Target, a DUF3368 domain-containing protein from Gammaproteobacteria: MIVIADSSALVAIATYQGLDWLEHLFGRVLVPTAVYNEVCTQGKSQASQLKAYLEGRVRTVNLSAFGLQKTAGLGAGELEAIALYKLENAQLLLIDDQKAKKSAFANGLETLGSVGLLLLAKEEGLIQEVRSRLMLLEQSDIYLSSKLIEQILQAANE

Starting nanobody: QVQLVESGGALVQPGGSLRLSCAASGFTSILSVMRWYRQAPGKEREWVAGIDLLDGTTKYEDSVKGRFTISRDDARNTVYLQMNSLKPEDTAVYYCAKGEIRRVSTGDEYWGQGTQVTVSS

Predicted complex (target, then binder):
Amino acid sequence: MIVIADSSALVAIATYQGLDWLEHLFGRVLVPTAVYNEVCTQGKSQASQLKAYLEGRVRTVNLSAFGLQKTAGLGAGELEAIALYKLENAQLLLIDDQKAKKSAFANGLETLGSVGLLLLAKEEGLIQEVRSRLMLLEQSDIYLSSKLIEQILQAANE
Amino acid sequence: QVQLVESGGALVQPGGSLRLSCAASGFTSILSVMRWYRQAPGKEREWVAGIDLLDGTTKYEDSVKGRFTISRDDARNTVYLQMNSLKPEDTAVYYCAKGEIRRVSTGDEYWGQGTQVTVSS
Repeated sequence: MIVIADSSALVAIATYQGLDWLEHLFGRVLVPTAVYNEVCTQGKSQASQLKAYLEGRVRTVNLSAFGLQKTAGLGAGELEAIALYKLENAQLLLIDDQKAKKSAFANGLETLGSVGLLLLAKEEGLIQEVRSRLMLLEQSDIYLSSKLIEQILQAANE
Repeated sequence: QVQLVESGGALVQPGGSLRLSCAASGFTSILSVMRWYRQAPGKEREWVAGIDLLDGTTKYEDSVKGRFTISRDDARNTVYLQMNSLKPEDTAVYYCAKGEIRRVSTGDEYWGQGTQVTVSS
């Protein structure tokens, strides 16, 4: 399985220490150049961890070849992630931004958020509790809505 | 095992409305997408609408946008397709399908048996 990852999802996964799960769950994780540049910018949380993880996983993509020029409200990382998904015939896009997720659906992409990945990791036996990982996100500068936290904990029976 | 049961198919007049239900039973994951498909006589099955069960994001085929609405009732493990302003070309067997995100696969793994919708005067 080939999975494409977007910036905010990667940062969240790194924050709750889930990068090592991605190979077990999916096998191959790729990112476009724009996403690499966004998450490895100096001063970004997790930049050092993500720079090491992304070694050999970065790909260049031409947006004009996919007709994805200038979609309103999406950044370069999100547009390149959608294009790379199509180029690689990927099976899943890891993405958290709701506007970008809606746009990915309009382009026929399968998506999973960083918090949904916690639930998958528990279902696959990689962790016993999602709650402890959510606390790592809450202690960070990453915003999580109380509604999403409740939905995930309820789905996990925690 | 997961079972999907569609219901609500009927004969209806052009311009009428109908609500289809897809009840899921057995073990199901909220990490799934529910989709409606339809197949008219002599045609290939086509995708109609989908909903992500975790965050509620919806998507529609262009020919049904503004007329059809997919929704869910989590307490009943049921997904609905509200069909308004029905046209003769909406005549088909309607199927629901469930795809789960797994470590080795994504996409639709479970299918219902279908429910007939007929739009004619």

The site was largely helical. In the starting model, the binder's CDR1 lay against a nonpolar patch around target Gly116, Leu119 and Leu120. CDR2 met the helix bearing Lys101 and Phe105, and CDR3 reached from Leu92 and Leu112 across to His24, Leu25 and Glu124. Residues are numbered sequentially along each chain, not by an antibody scheme.

All structures and effects on binding were computational predictions, and none was measured. Each mutant was made from, and compared with, the best design so far, and its substitutions were carried forward only where stated.

## Mutant 1: Arg35 to Tyr

With binder Arg35 changed to Tyr, the nanobody was predicted to bind worse than the starting design. This CDR1 arginine had formed a salt bridge with target Glu110, and the mutant could not be placed reliably on the target. Tyrosine carries no positive charge, so loss of the ion pair was a plausible cause.

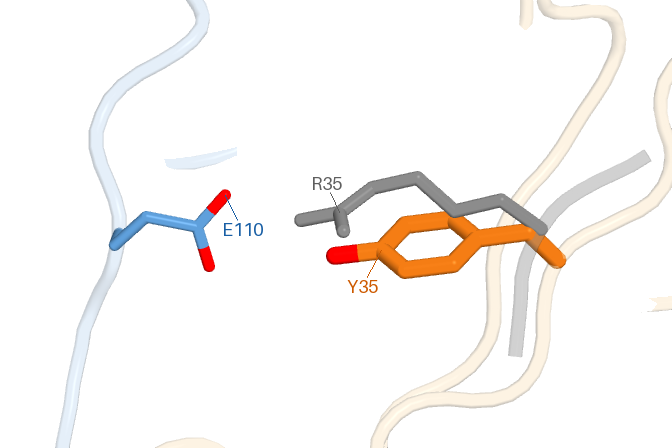
Arg35 to Tyr beside target Glu110, with the old side chain in gray, the new one in orange and target residues in blue. Each close-up shows one of several predicted models, with close polar atoms joined by dashes; a bond that most other predictions lack is treated as absent in the text.

## Mutant 2: Ile101 to Phe

Changing Ile101 to Phe in CDR3 made predicted binding worse. The isoleucine had rested against target Leu92 and Leu112, whereas the mutant's binding position was uncertain. Both side chains are hydrophobic, which suggested that shape mattered: a rigid ring may not fit where a smaller, branched group did.

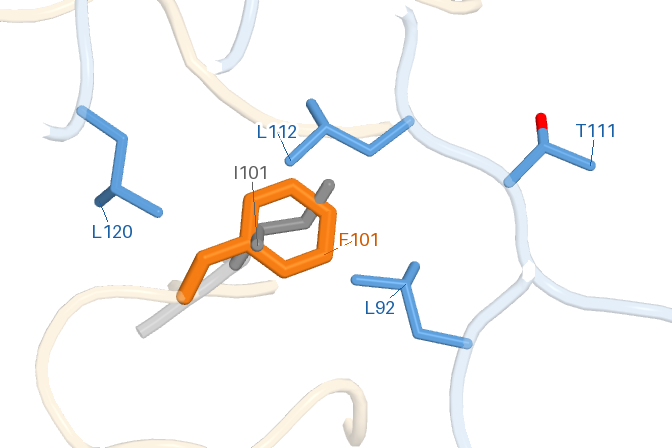
Ile101 to Phe, with target Leu92, Thr111, Leu112 and Leu120.

## Mutant 3: Arg103 to Trp and Val104 to Tyr

The CDR3 substitutions Arg103 to Trp and Val104 to Tyr gave a mutant predicted to bind worse. Arg103 had hydrogen-bonded to the backbone of target His24, contacted Leu25 and formed a salt bridge with Glu124, while Val104 had only grazed Met1. No dependable model of the new complex emerged. Loss of the arginine, added aromatic bulk or both could have been responsible.

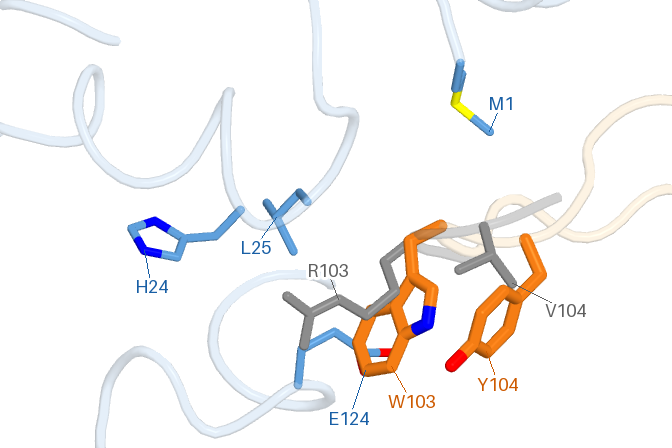
Arg103 to Trp and Val104 to Tyr, with target Met1, His24, Leu25 and Glu124.

## Mutant 4: Asp52 to Glu

The CDR2 mutant Asp52 to Glu was predicted to bind worse. The aspartate had paired with target Lys101 and lain against Phe105, but the glutamate's contacts could not be assigned with confidence. Since the charge was preserved, the extra methylene may have misplaced the carboxylate or crowded its surroundings.

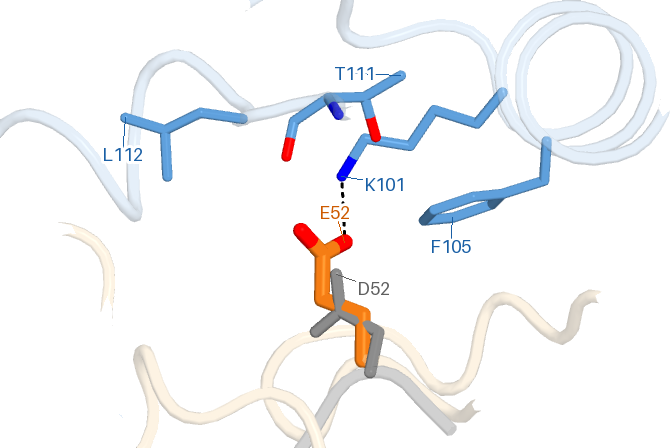
Asp52 to Glu, with target Lys101, Phe105, Thr111 and Leu112.

## Mutant 5: Val104 to Leu

When Val104 was changed to Leu in CDR3, the design was predicted to bind far better. Where valine had only brushed target Met1, leucine packed against Leu25 and Phe26, and its backbone hydrogen-bonded to that of Leu25. The longer nonpolar side chain probably reached a hydrophobic patch that valine could not. Next to it, binder Arg103 lost its salt bridge with Glu124 but gained packing and further hydrogen bonding with His24. This mutant became the best design so far.

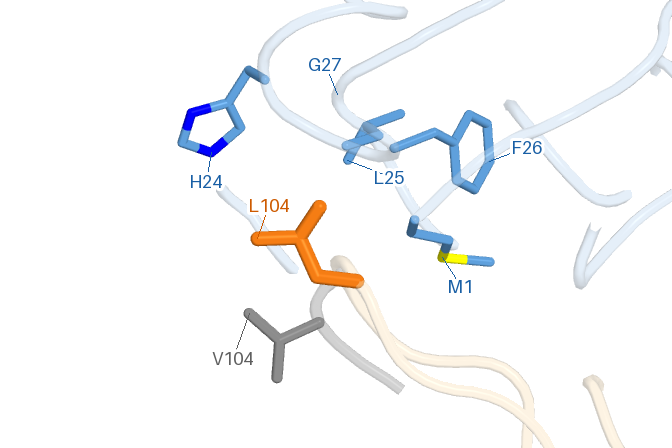
Val104 to Leu, with target Met1, His24, Leu25, Phe26 and Gly27.

## Mutant 6: Arg103 to Gln

Predicted binding was far worse after the substitution Arg103 to Gln. The arginine had engaged target His24, Leu25 and Glu124, whereas the shorter, neutral glutamine made no consistent contact. Binder Leu104 also lost its hold on Leu25 and Phe26, suggesting that Arg103 helped seat this whole stretch of CDR3.

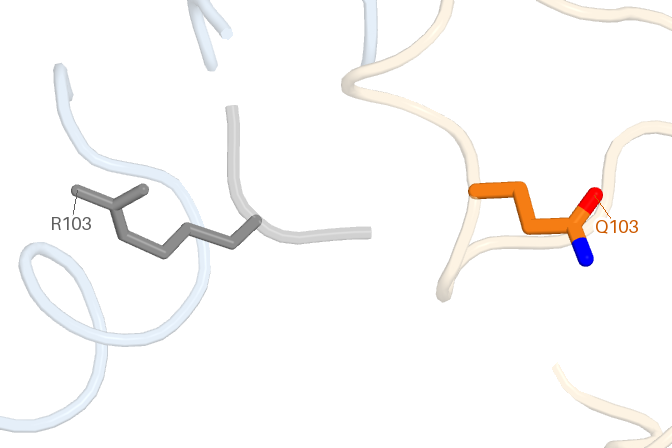
Arg103 to Gln, with the previous binder overlaid on the new pose and no target residue near enough to draw.

## Mutant 7: Asp52 to Tyr

A binder carrying Asp52 to Tyr was predicted to bind worse. The tyrosine lay against target Phe105 and hydrogen-bonded to the backbone and side chain of Thr111, but the salt bridge with Lys101 was gone. The new contacts apparently did not compensate for replacing a compact acidic group beside a lysine.

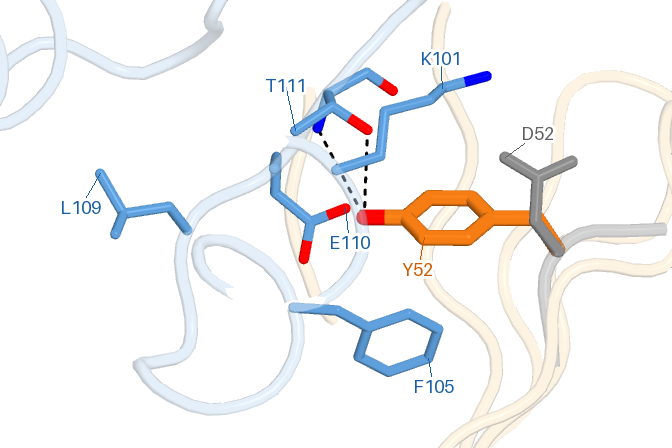
Asp52 to Tyr, with target Lys101, Phe105, Leu109, Glu110 and Thr111.

## Mutant 8: Ser29 to Tyr and Asp52 to Tyr

Combining Ser29 to Tyr in CDR1 with Asp52 to Tyr in CDR2 made predicted binding far worse. Ser29 had been in marginal contact with target Glu123, and Asp52 had paired with Lys101. The mutant had no reliable binding pose. Because Tyr52 alone had cost less, Tyr29 appeared to add a penalty in this background, perhaps through its bulk.

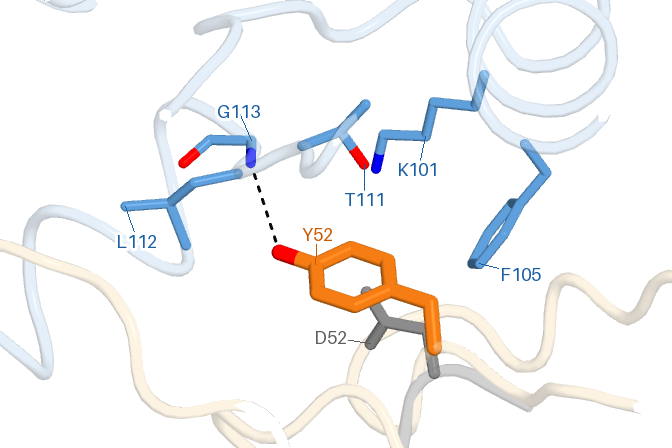
Asp52 to Tyr in the double mutant, with target Lys101, Phe105, Thr111, Leu112 and Gly113.

## Mutant 9: Arg103 to His

The Arg103 to His mutant was predicted to bind far worse. Histidine kept none of the arginine's contacts with target His24, Leu25 and Glu124, although binder Ile30 gained one with Leu119. Taken with the glutamine result, this suggested that polarity was insufficient and that the position needed arginine's reach, charge or both.

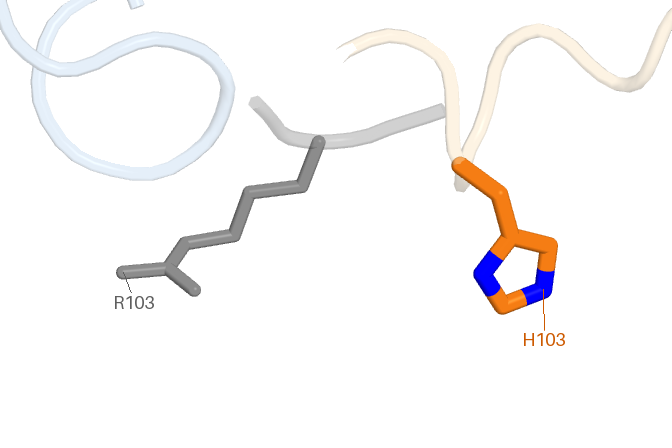
Arg103 to His, with the previous binder overlaid on the new pose and no target residue within drawing range.

## Mutant 10: Gly50 to Lys

With Gly50 changed to Lys in CDR2, the nanobody was predicted to bind better. Glycine had scarcely reached target Phe105, whereas lysine lay against that residue and hydrogen-bonded to its backbone. Lysine probably suited this spot because its hydrocarbon stem can pack while its amino group reaches a carbonyl. Binder Arg103 also gained a backbone hydrogen bond to Glu124. Lys50 was carried forward with Leu104.

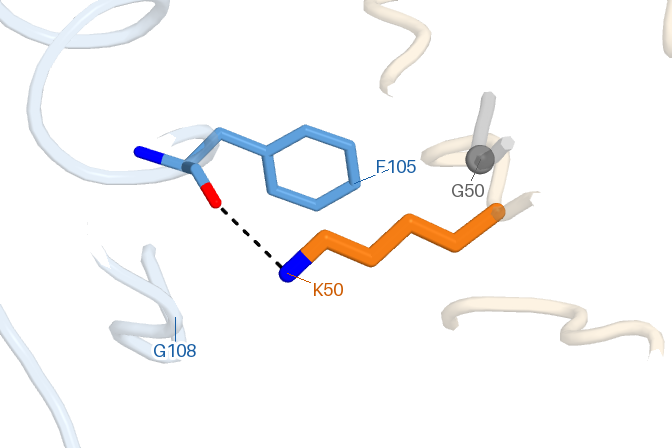
Gly50 to Lys, with target Phe105 and Gly108.

## Mutant 11: Leu31 to Ile

The CDR1 substitution Leu31 to Ile led to worse predicted binding. Isoleucine still touched target Gly116 and Leu120 but exchanged Leu119 for Leu112. Elsewhere, binder Ser29 gained a hydrogen bond to Glu123, and binder Thr106 met Met1. Branching closer to the backbone may have fitted the helix surface less well, despite the unchanged size.

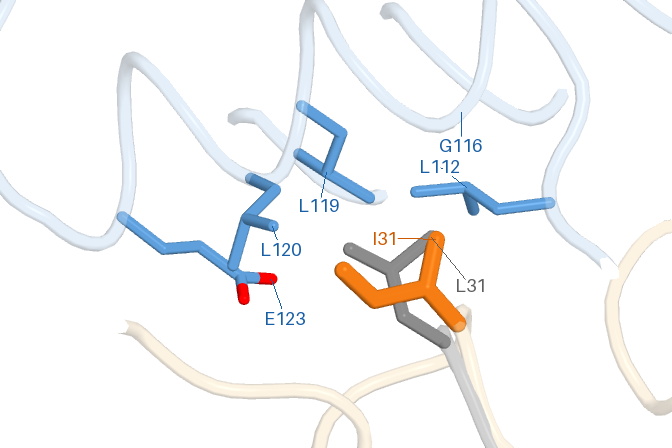
Leu31 to Ile, with target Leu112, Gly116, Leu119, Leu120 and Glu123.

## Mutant 12: Ser105 to Pro

Changing Ser105 to Pro in CDR3 produced a design predicted to bind worse. Serine had only skimmed target Met1, while proline packed against Met1 and Gln91, and binder Ser29 bonded to Glu123. However, binder Ile101 lost contact with Leu112, and Arg103 lost its hydrogen bonds to His24. Proline's constrained backbone may have distorted the loop at the expense of more useful contacts.

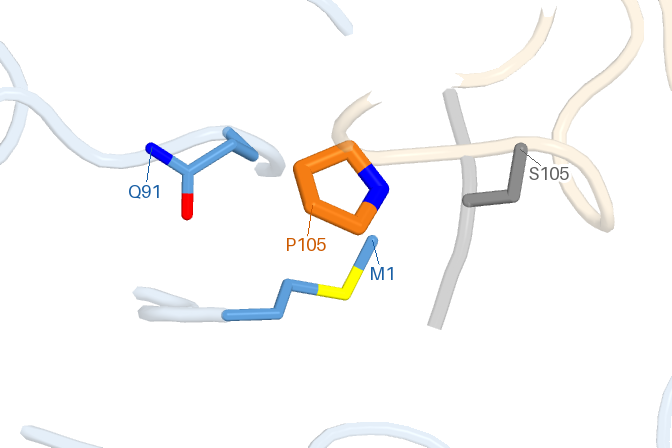
Ser105 to Pro, with target Met1 and Gln91.

## Mutant 13: Lys50 to Gly and Arg102 to Ser

The mutant combining Lys50 to Gly with Arg102 to Ser was predicted to bind worse. Glycine gave up the packing and hydrogen bond at target Phe105. In CDR3, Arg102 had lightly touched Leu25, Leu120 and Glu124, and serine grazed only Leu120. Binder Arg103 lost its backbone bond to Glu124, while binder Ile30 and Thr57 gained contacts with Ala155 and Gln98, respectively. Reversing the favorable Lys50 substitution probably contributed, but the effect of Ser102 was not isolated.

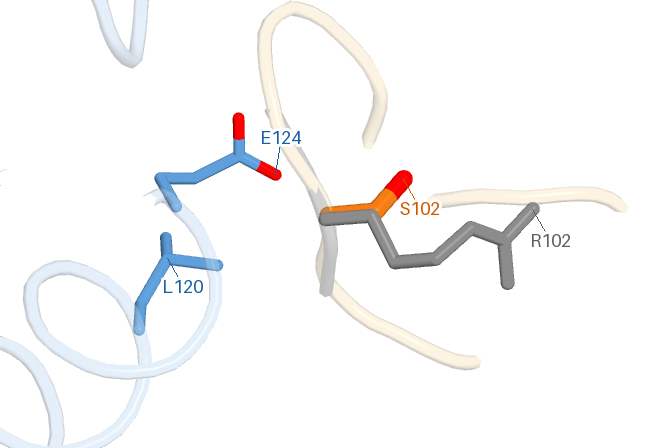
Arg102 to Ser in the double mutant, with target Leu120 and Glu124.

## Mutant 14: Leu31 to Ser

After the substitution Leu31 to Ser, the nanobody was predicted to bind far worse. Leucine had covered target Gly116, Leu119 and Leu120, whereas serine made only a glancing contact with Leu112. Binder Ile30 picked up Leu119, and Arg103 lost its backbone bond to Glu124. The penalty exceeded that of isoleucine, consistent with a small polar residue leaving the hydrophobic patch poorly covered.

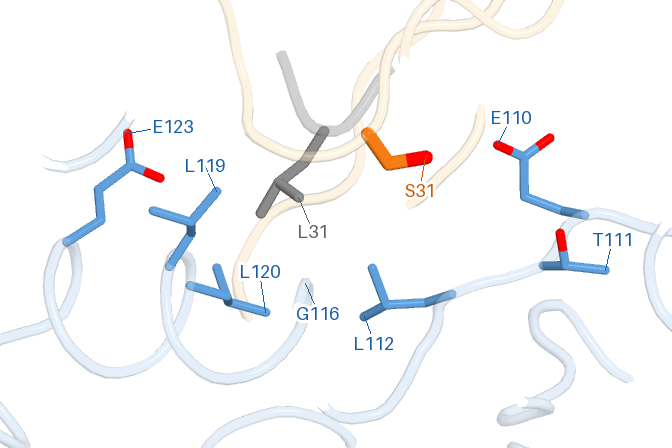
Leu31 to Ser, with target residues including Leu112, Gly116, Leu119 and Leu120.

## Mutant 15: Arg102 to Tyr

Predicted binding was worse for Arg102 to Tyr. Unlike the loosely engaged arginine, tyrosine packed against target Leu92 and Leu112 and hydrogen-bonded to the Thr111 backbone. Binder Ser29 and Ile30 also gained contacts, and Lys50 traded its hydrogen bond to Phe105 for a salt bridge with Glu110. Binder Val33 and Leu54, however, parted from Phe105 and Ile152, respectively. Accommodating the ring may have shifted the binder into a poorer overall fit.

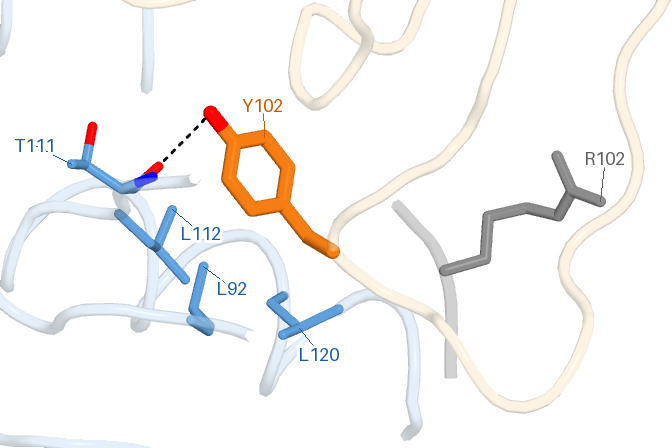
Arg102 to Tyr, with the previous binder overlaid on the new pose, beside target Leu92, Thr111, Leu112 and Leu120.

## Mutant 16: Leu54 to Phe and Thr57 to Phe

With Leu54 to Phe and Thr57 to Phe together in CDR2, the design was predicted to bind far better. Phe54 retained leucine's contacts with target Leu148 and Ile152, added Gly116 and Gln151, and formed a backbone hydrogen bond to Gln151. Phe57 retained threonine's contacts with Lys102 and Phe105 and added Lys101. The rings probably buried more nonpolar surface, including the lysine stems, although neither substitution was tested alone. Both were kept.

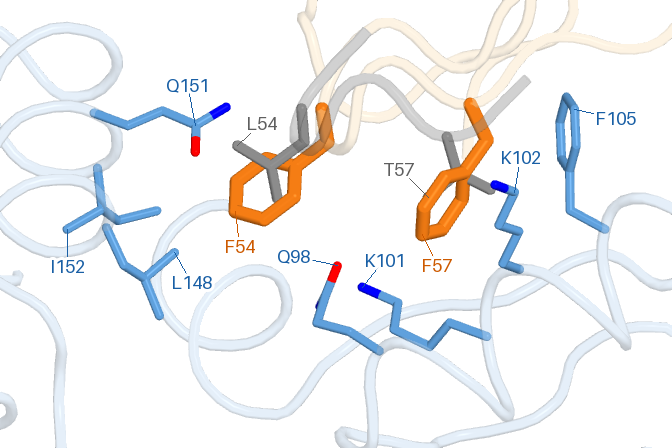
Leu54 to Phe and Thr57 to Phe, with target Gln98, Lys101, Lys102, Phe105, Leu148, Gln151 and Ile152.

## The best design and the target's preferences

Mutant 16 was the best overall, combining Gly50 to Lys, Leu54 to Phe, Thr57 to Phe and Val104 to Leu. It was predicted to bind far better than the starting design, and its interface was modelled with confidence.

Final sequence: QVQLVESGGALVQPGGSLRLSCAASGFTSILSVMRWYRQAPGKEREWVAKIDLFDGFTKYEDSVKGRFTISRDDARNTVYLQMNSLKPEDTAVYYCAKGEIRRLSTGDEYWGQGTQVTVSS

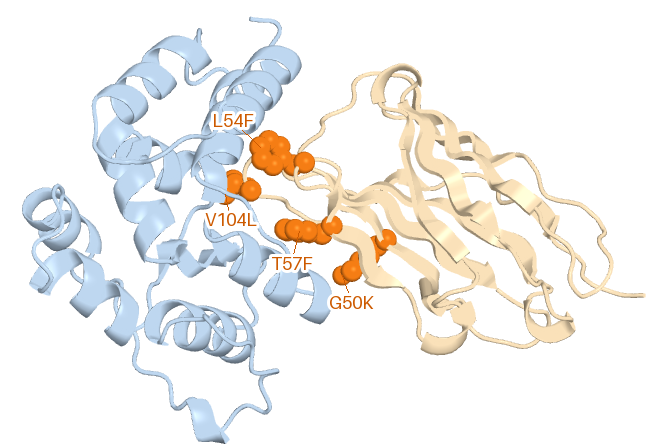
The whole final complex, with the target in pale blue, the binder in pale orange and the side chains that differ from the start as orange spheres.

The predictions favored hydrophobic side chains matched in shape to each patch of the target. Aliphatic residues suited binder positions 31, 101 and 104: Leu31 against target Leu119 and Leu120, Ile101 against Leu92 and Leu112, and Leu104 against Leu25 and Phe26. In CDR2, the aromatic pair Phe54 and Phe57 was favored against the helices bearing Ile152 and Phe105.

Among polar residues, the predictions favored long, basic side chains on the binder: Arg103 near target His24 and Glu124, Lys50 at Phe105, and Arg35 opposite Glu110. The short Asp52 was preferred to Glu or Tyr, although in the final model it lay against Phe105 and binder Asp55 supplied the salt bridge with Lys101.

The predictions most clearly disfavored Gln or His at binder position 103, a small polar residue at 31, and tyrosines at 29 and 52 together. They also weighed against Ile at 31, Pro at 105 and the aromatic residues tried at 35, 101 and 102. Added local contacts did not ensure better predicted binding, particularly when established packing was lost elsewhere.